The target is a glyoxalase from Actinomycetota.

Target sequence: MWPTLVYADARAAVDFLVKAFGFVEKALYADGDVVAHAQLDWPGGGGIMLGSPRADSSIAGLPPGVGSVYVVVDDADGLHDRAVAAGAVITQGLRDEDYGSRGFTCRDPEGVFWSFGTYGGE

Starting minibinder sequence: SPIRITLAEFAQLMLDYFDDLEAGRVSDAPVAEWSPENRRDYRAARRLVKRAKRAGLSNREIARLVFSTFPDSFFFHLSFLLIDYLRARQ

Structure prediction before any mutation:
Amino acid sequence: MWPTLVYADARAAVDFLVKAFGFVEKALYADGDVVAHAQLDWPGGGGIMLGSPRADSSIAGLPPGVGSVYVVVDDADGLHDRAVAAGAVITQGLRDEDYGSRGFTCRDPEGVFWSFGTYGGE
Amino acid sequence: SPIRITLAEFAQLMLDYFDDLEAGRVSDAPVAEWSPENRRDYRAARRLVKRAKRAGLSNREIARLVFSTFPDSFFFHLSFLLIDYLRARQ
């Protein structure tokens, strides 16, 4: 799965997502602060695409800072501590869920929600 | 390592890749596995950058035209192709 996100400050978003969550930058095509396309891989598979708001984009009209993403992780505790250290805002603290998942939810600096949990689905 | 480049550099990378493809120095065999829509976009992008270059557009102008013409899904696939191309030259 490869969602596309829009950020008002896409360069800062790339840096934050790498630092806070451990995404791996694969590609970034930009002039100055306007990012036309960036790709961040998730270790173990999948990832995201992101860019600056652009009137000439195929997704023009998607506002920056909108979204909610769930990511499967092996070590929710370690990722939680990393995310907090990088400045993520915790909206649901680290906990065990009845359905057999350990996880947390946070927001990045532009307000996108990120949930990390050990539940990989059925 | 990641590719972090300007729009002008991205356009030059596309032009270099398509020149090498025409000369037989690289293969676009992976494109056969793309969806019909992405294969059509690939052929259209090749024609577009060559036409724009012949018309005298700058590399930045070529890149802006490309990004305004094709969807993000195309750039996802194109990026894998261009990254492999760059790594093969190293």

All structures and outcomes described here are computed predictions rather than measurements.

## Round 1: T6F

The starting design is the first template. Its T6, in the binder's first strand, only grazes target A30 and D31. Once T6F is made, the binder is predicted to grip the target far more loosely than the template does. No reliable complex is obtained, and the replacement is dropped. An aromatic ring may be hard to accommodate here.

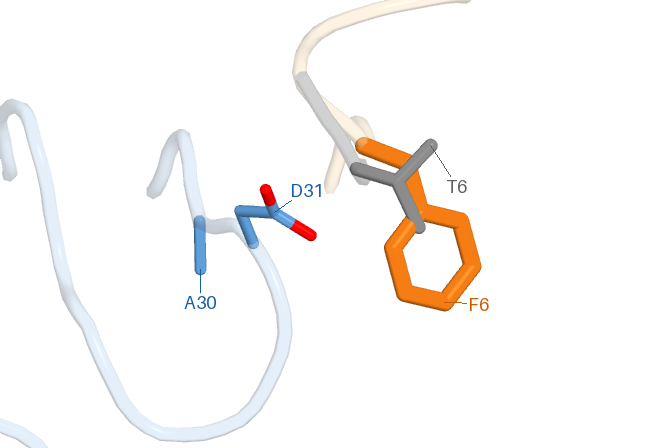
T6F beside target A30 and D31, with the old side chain in gray, the new one in orange and target residues in blue. Dashes in these pictures mark polar contacts in a single prediction; the text goes by what most predictions agree on, which may be fewer bonds.

## Round 2: F10I

F10, in the binder's first helix, rests against target Y29. When assessed in the model, the F10I variant binds much less strongly than the template and is discarded. Its placement is uncertain, but the shorter, β-branched isoleucine plausibly fits poorly against the tyrosine ring.

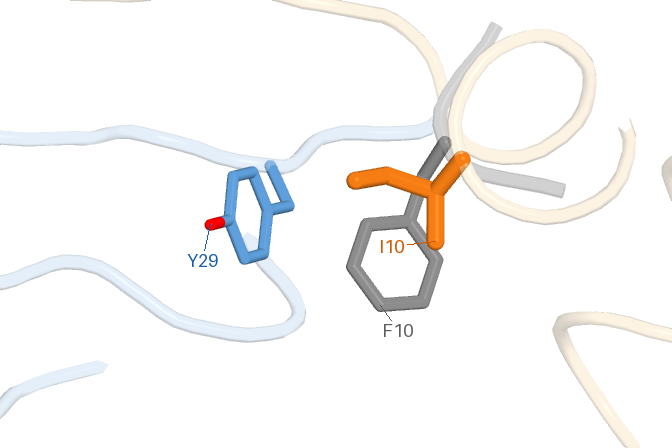
F10I with target Y29.

## Round 3: F76I

F76, in the binder's fifth helix, contacts target W2, Q39 and M49. The binder bearing F76I is expected to engage the target about as tightly as the template, which is retained. I76 keeps W2 and M49 but loses Q39, while binder F67 reaches target H37 and binder D72 reaches target T4. An aromatic ring seems dispensable at position 76.

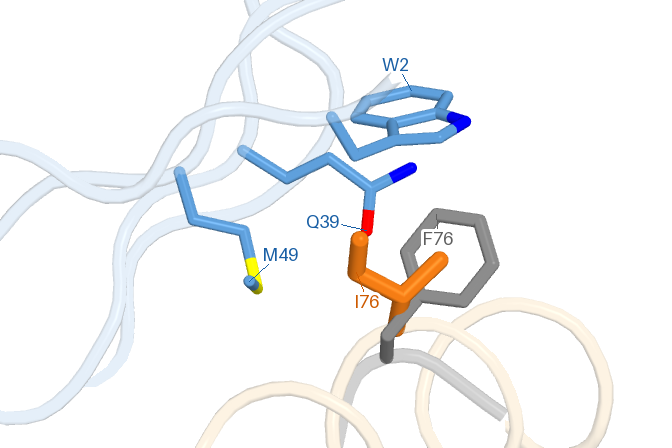
F76I with target W2, Q39 and M49.

## Round 4: F10L and F76H

These replacements alter the binder rings facing target Y29 (F10) and target W2, Q39 and M49 (F76). Our model estimates that they leave binding essentially unchanged, so the template stands.

L10 still meets Y29, and H76 meets W2 and M49. Binder R64 and D72 gain salt bridges to target D31 and R54, respectively, and binder F67 trades target Y29 for H37. Binder R4 leaves target L28, and binder L7 loses its backbone hydrogen bond to target D31. Gains and losses may cancel, and leucine, which branches farther from the backbone, may suit position 10 better than isoleucine.

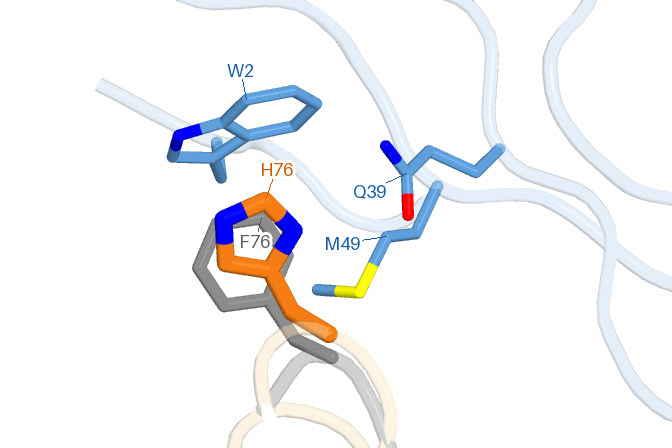
F76H with target W2, Q39 and M49.

## Round 5: T6W

Tryptophan replaces binder T6, which lies at the fringe of target A30 and D31. The T6W change is predicted to hurt binding severely and is not kept. There is no dependable structure to inspect, although the parallel with T6F suggests that large rings are unwelcome at this strand position.

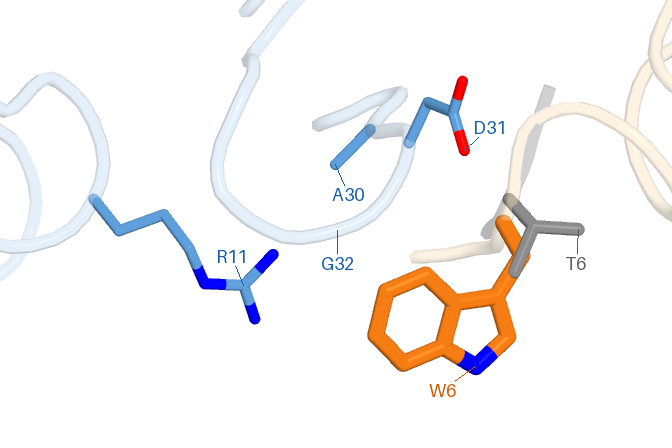
T6W with target R11, A30, D31 and G32.

## Round 6: R60N and D72H

Binder R60, in the fourth helix, forms a salt bridge with target D31. Binder D72, in the fifth, lightly brushes target T4, H37, M49, S58 and I59. With R60N and D72H made, the modelled grip is about as tight as before, and the template is unchanged.

N60 scarcely reaches D31, whereas H72 lies against T4, H37 and M49 and hydrogen-bonds to H37. The histidine may make up for the lost salt bridge, or both changes may matter little.

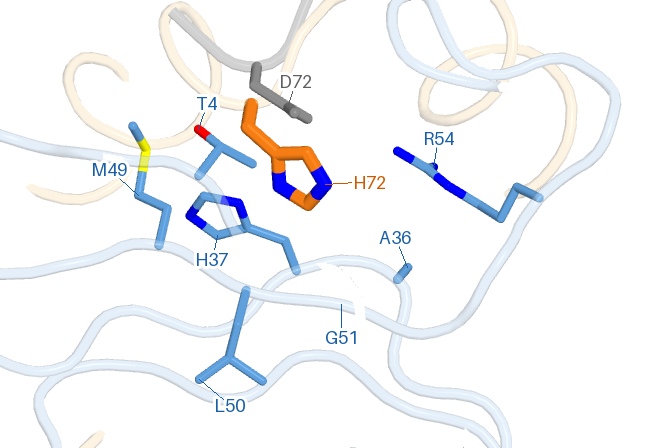
D72H with nearby target residues, including T4, H37 and M49.

## Round 7: F10I and F76N

Isoleucine replaces binder F10, next to target Y29, and asparagine replaces binder F76, next to target W2, Q39 and M49. In the computed assessment, this variant binds far less strongly than the template and is set aside. Its bound arrangement is unresolved. F10I alone gives a large loss, so the contribution of F76N is unknown.

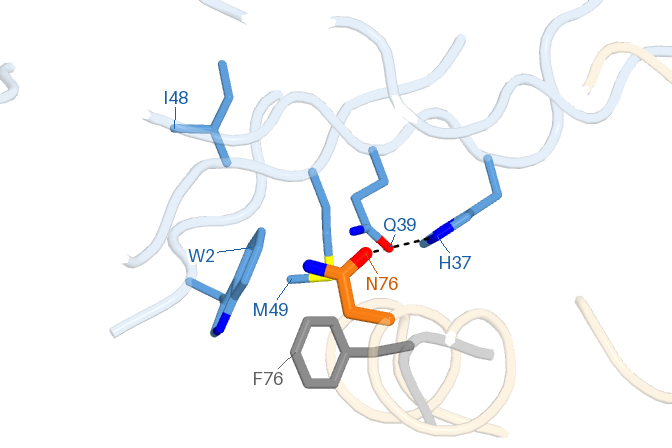
F76N with target W2, H37, Q39, I48 and M49.

## Round 8: F67Y and P71E

F67, in the binder's fourth helix, sits on target Y29 and A36, while binder loop residue P71 skims target S58. The binder bearing F67Y and P71E is predicted to engage the target less tightly than the template, and neither replacement is kept. No trustworthy complex emerges. Burying a hydroxyl or losing proline's rigidity could be costly, but the effects cannot be separated.

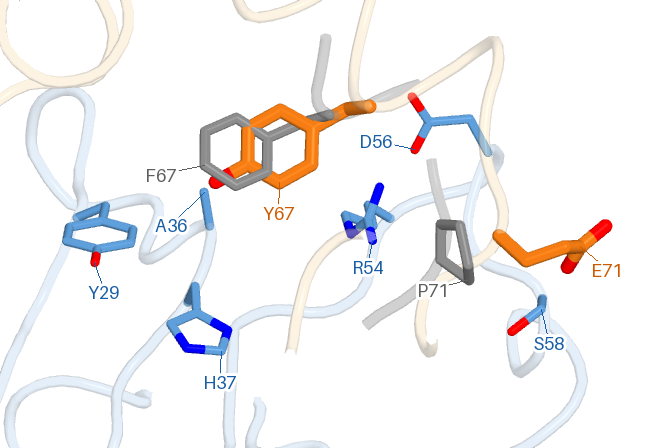
F67Y and P71E with target Y29, A36, H37, R54, D56 and S58.

## Round 9: L7K and P71N

L7, in the binder's first helix, nestles against target Y29, A30 and D31, with backbone hydrogen bonds to A30 and D31. Binder P71 makes only marginal contact with target S58. Our model estimates that L7K with P71N greatly diminishes binding, and the pair is dropped. The binder cannot be placed reliably. A charge in leucine's packed site is a plausible cause, though the loop replacement may contribute.

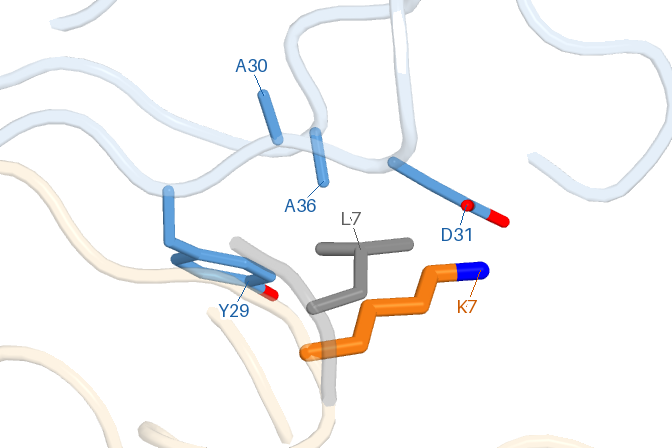
L7K with target Y29, A30, D31 and A36.

## Round 10: R4K and D72L

Binder strand residue R4 forms salt bridges with target D15 and E25, touches target L28 and lies near the like-charged target R11. Binder D72 grazes target T4, H37, M49, S58 and I59. Together, R4K and D72L are predicted to be roughly neutral for binding, so the template remains.

K4 keeps only E25 as a partner, and L72 settles against T4 and I59. Binder I3 gains contact with target Y29, while binder P2 loses target E25. Position 72 appears not to require a negative charge.

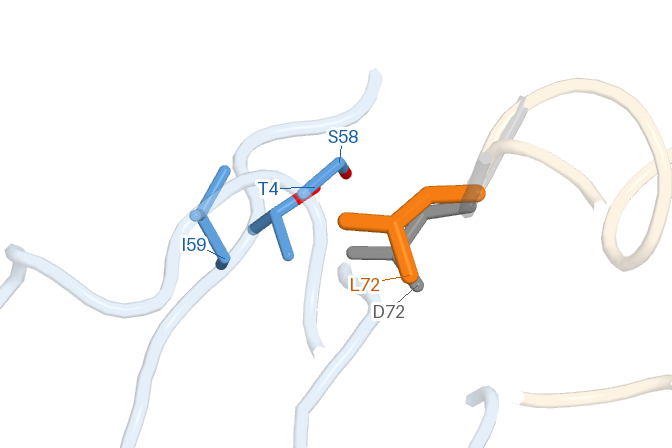
D72L with target T4, S58 and I59.

## Round 11: T6V and F80Y

Binder T6 is in slight contact with target A30 and D31, as is binder F80, in the fifth helix, with target K26 and Q39. Once T6V and F80Y are made, the binder is expected to hold the target far more loosely, and both are discarded. No reliable structure explains the loss. Valine is close to threonine in size, so the missing hydroxyl might matter, but the larger Y80 could equally be responsible.

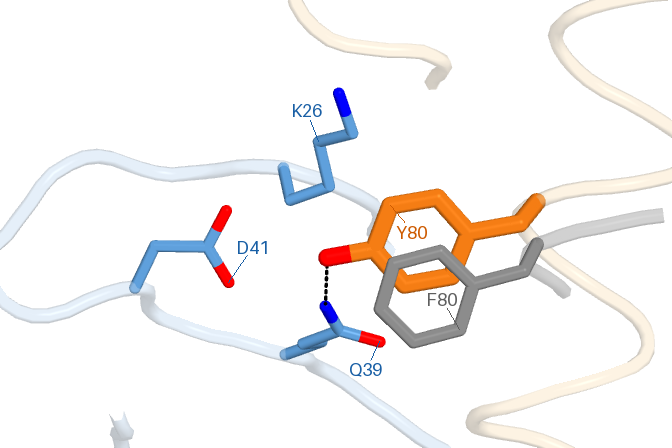
F80Y with target K26, Q39 and D41.

## Round 12: I83V

I83, in the binder's fifth helix, leans on target K26. The I83V variant is computed to bind about as strongly as the template, which stays in place. V83 still reaches K26, suggesting that isoleucine's extra carbon adds little.

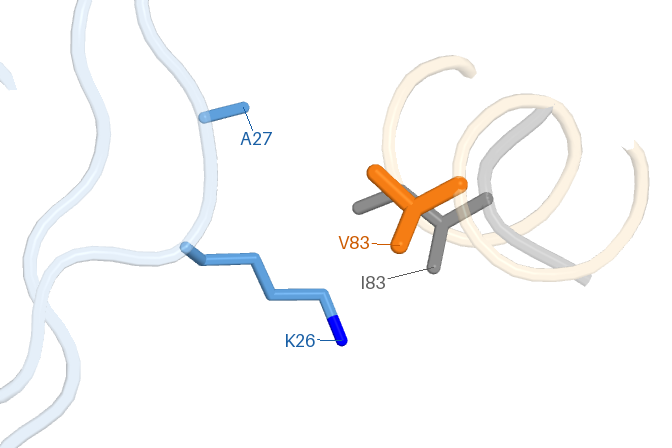
I83V with target K26 and A27.

## Round 13: I3V and F75I

Binder I3 pairs with a target strand through backbone hydrogen bonds to K26 and L28. Binder F75, in the fifth helix, contacts target H37. The binder bearing I3V and F75I is predicted to engage the target more tightly, and it becomes the template.

V3 preserves the strand pairing and I75 stays against H37. Binder F67 now also meets H37, and binder S79 packs against target Y29. A smaller residue at 75 may let its neighbours settle closer, but neither replacement can be credited alone.

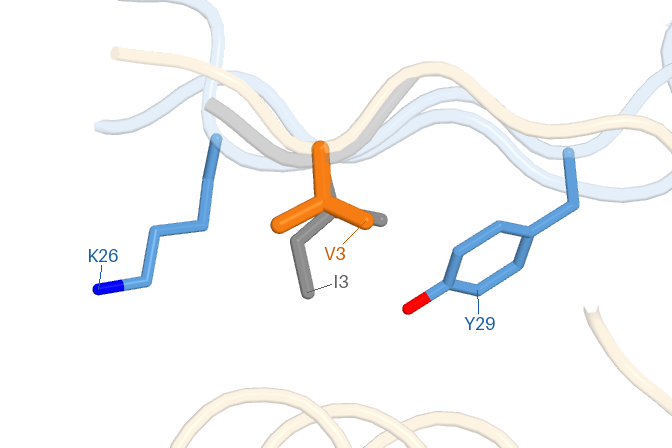
I3V with target K26 and Y29.

## Round 14: F10A and I75K

Alanine replaces binder F10, which lies on target Y29, and lysine replaces binder I75, which lies on target H37. Our model estimates that the pair sharply reduces binding, so it is not carried forward. The complex is too uncertain to interpret. Alanine may leave a cavity, lysine may bring charge into a packed site, or both.

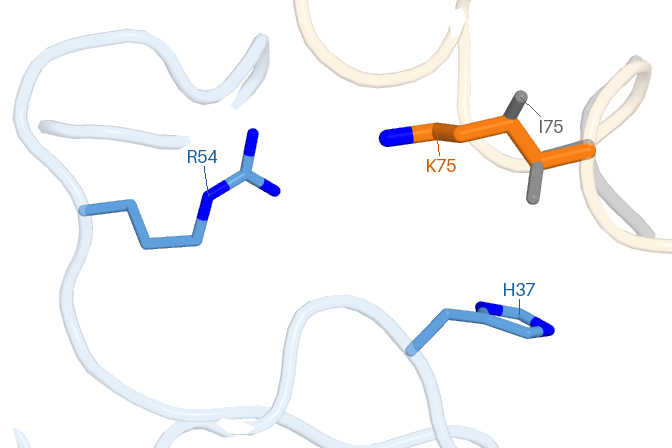
I75K with target H37 and R54.

## Round 15: F10V

Binder F10, the neighbour of target Y29, now becomes valine. The F10V change is predicted to hurt binding, and phenylalanine is retained. V10 still touches Y29, but binder F80 loses the contact it makes with target K26 in this template. As with isoleucine, a short β-branched side chain probably fills the site poorly.

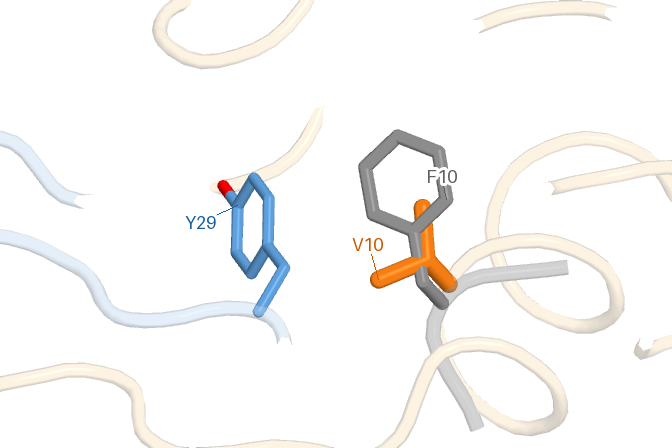
F10V with target Y29.

## Round 16: I5L

Binder strand residue I5 makes backbone hydrogen bonds with target L28 and A30 and rests on target Y29. Once I5L is made, the binder is expected to grip the target more tightly, and the replacement joins the template.

L5 has the same partners, while binder R4 is no longer close to the like-charged target R11. Reduced repulsion or a better fit against Y29 may help, though the contacts do not settle the cause.

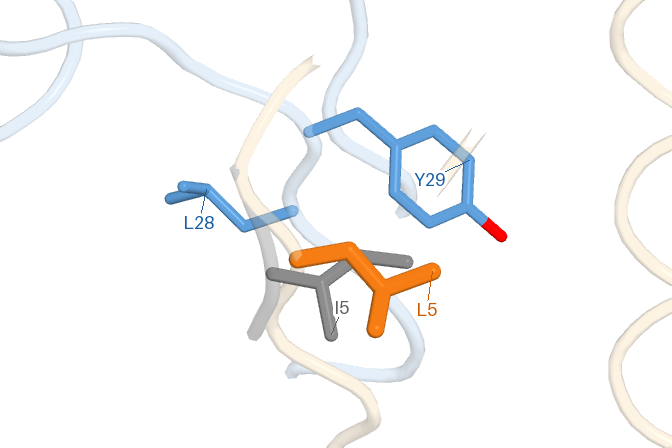
I5L with target L28 and Y29.

## Round 17: F80N

In the current template, binder F80 lies against target K26. When assessed in the model, the F80N variant binds far more strongly, and it becomes the template.

N80 hydrogen-bonds to target K26 and Q39, and binder D72 closes on target T4. A small amide probably complements these polar partners better than a phenyl ring, which offers no comparable hydrogen bonds.

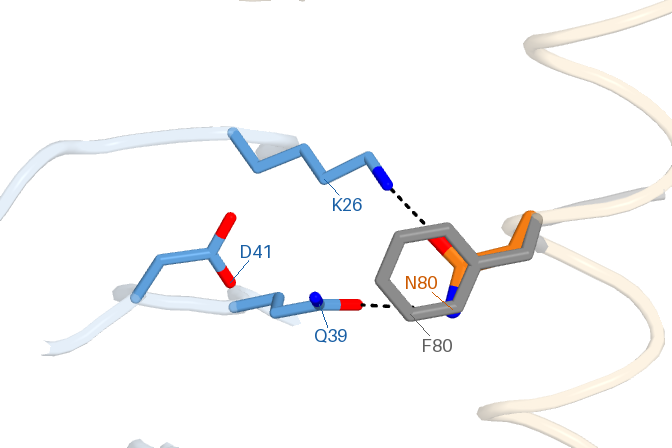
F80N with target K26, Q39 and D41.

## Round 18: S79V

S79, in the binder's fifth helix, both touches and hydrogen-bonds to target Y29. The binder bearing S79V is predicted to engage the target much less tightly than the template, so serine stays. V79 contacts target Y29 and H37, but the hydrogen bond is gone. The added nonpolar contact apparently cannot replace it, and valine may also crowd the site.

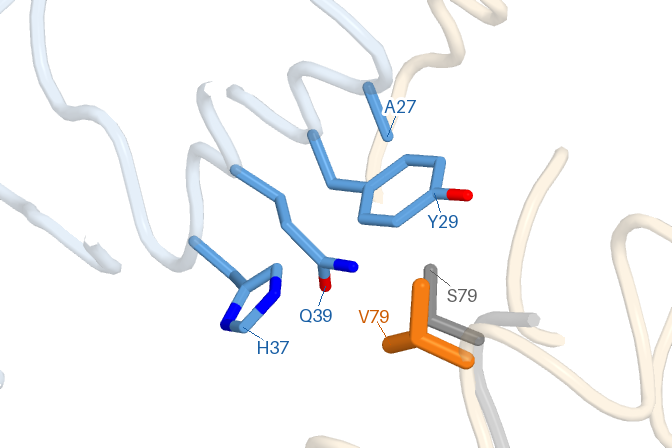
S79V with target A27, Y29, H37 and Q39.

## Final design and target preferences

The best design overall comes from round 17. It carries I3V, I5L, F75I and F80N and is predicted to bind far more strongly than the start.

Final sequence: SPVRLTLAEFAQLMLDYFDDLEAGRVSDAPVAEWSPENRRDYRAARRLVKRAKRAGLSNREIARLVFSTFPDSFIFHLSNLLIDYLRARQ

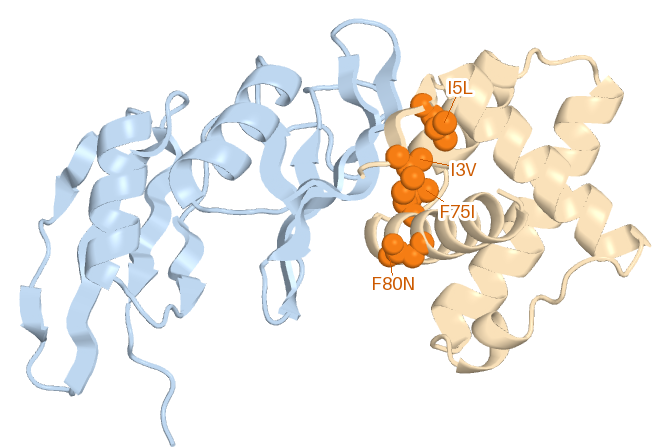
The final complex, with the target in pale blue, the binder in pale orange and side chains that differ from the start as orange spheres.

The predictions favor a binder whose strand pairs with target K26, L28 and A30 through the backbone of positions 3 and 5, with leucine preferred to isoleucine at 5. Target Y29 is the hub, surrounded by the binder's nonpolar L5, L7, F10 and F67 and hydrogen-bonded by its small, polar S79. Nearby, target K26 and Q39 favor asparagine over phenylalanine at binder position 80, the largest predicted gain of the series. Binder I75, against target H37, is favored in combination with V3.

Other binder sites appear more permissive. Position 76 can cover target W2 and M49 with phenylalanine or isoleucine, and valine suffices at 83. Within paired replacements, the model also tolerates lysine at 4, which keeps the salt bridge to target E25, as well as leucine at 10, asparagine at 60, histidine or leucine at 72 and histidine at 76.

The predictions argue against large aromatic residues at binder position 6, β-branched residues at 10 and valine in place of S79. Lysine at 7 or 75, tyrosine at 67 or 80, valine at 6, alanine at 10 and replacement of P71 also warrant caution, although that evidence comes only from paired replacements.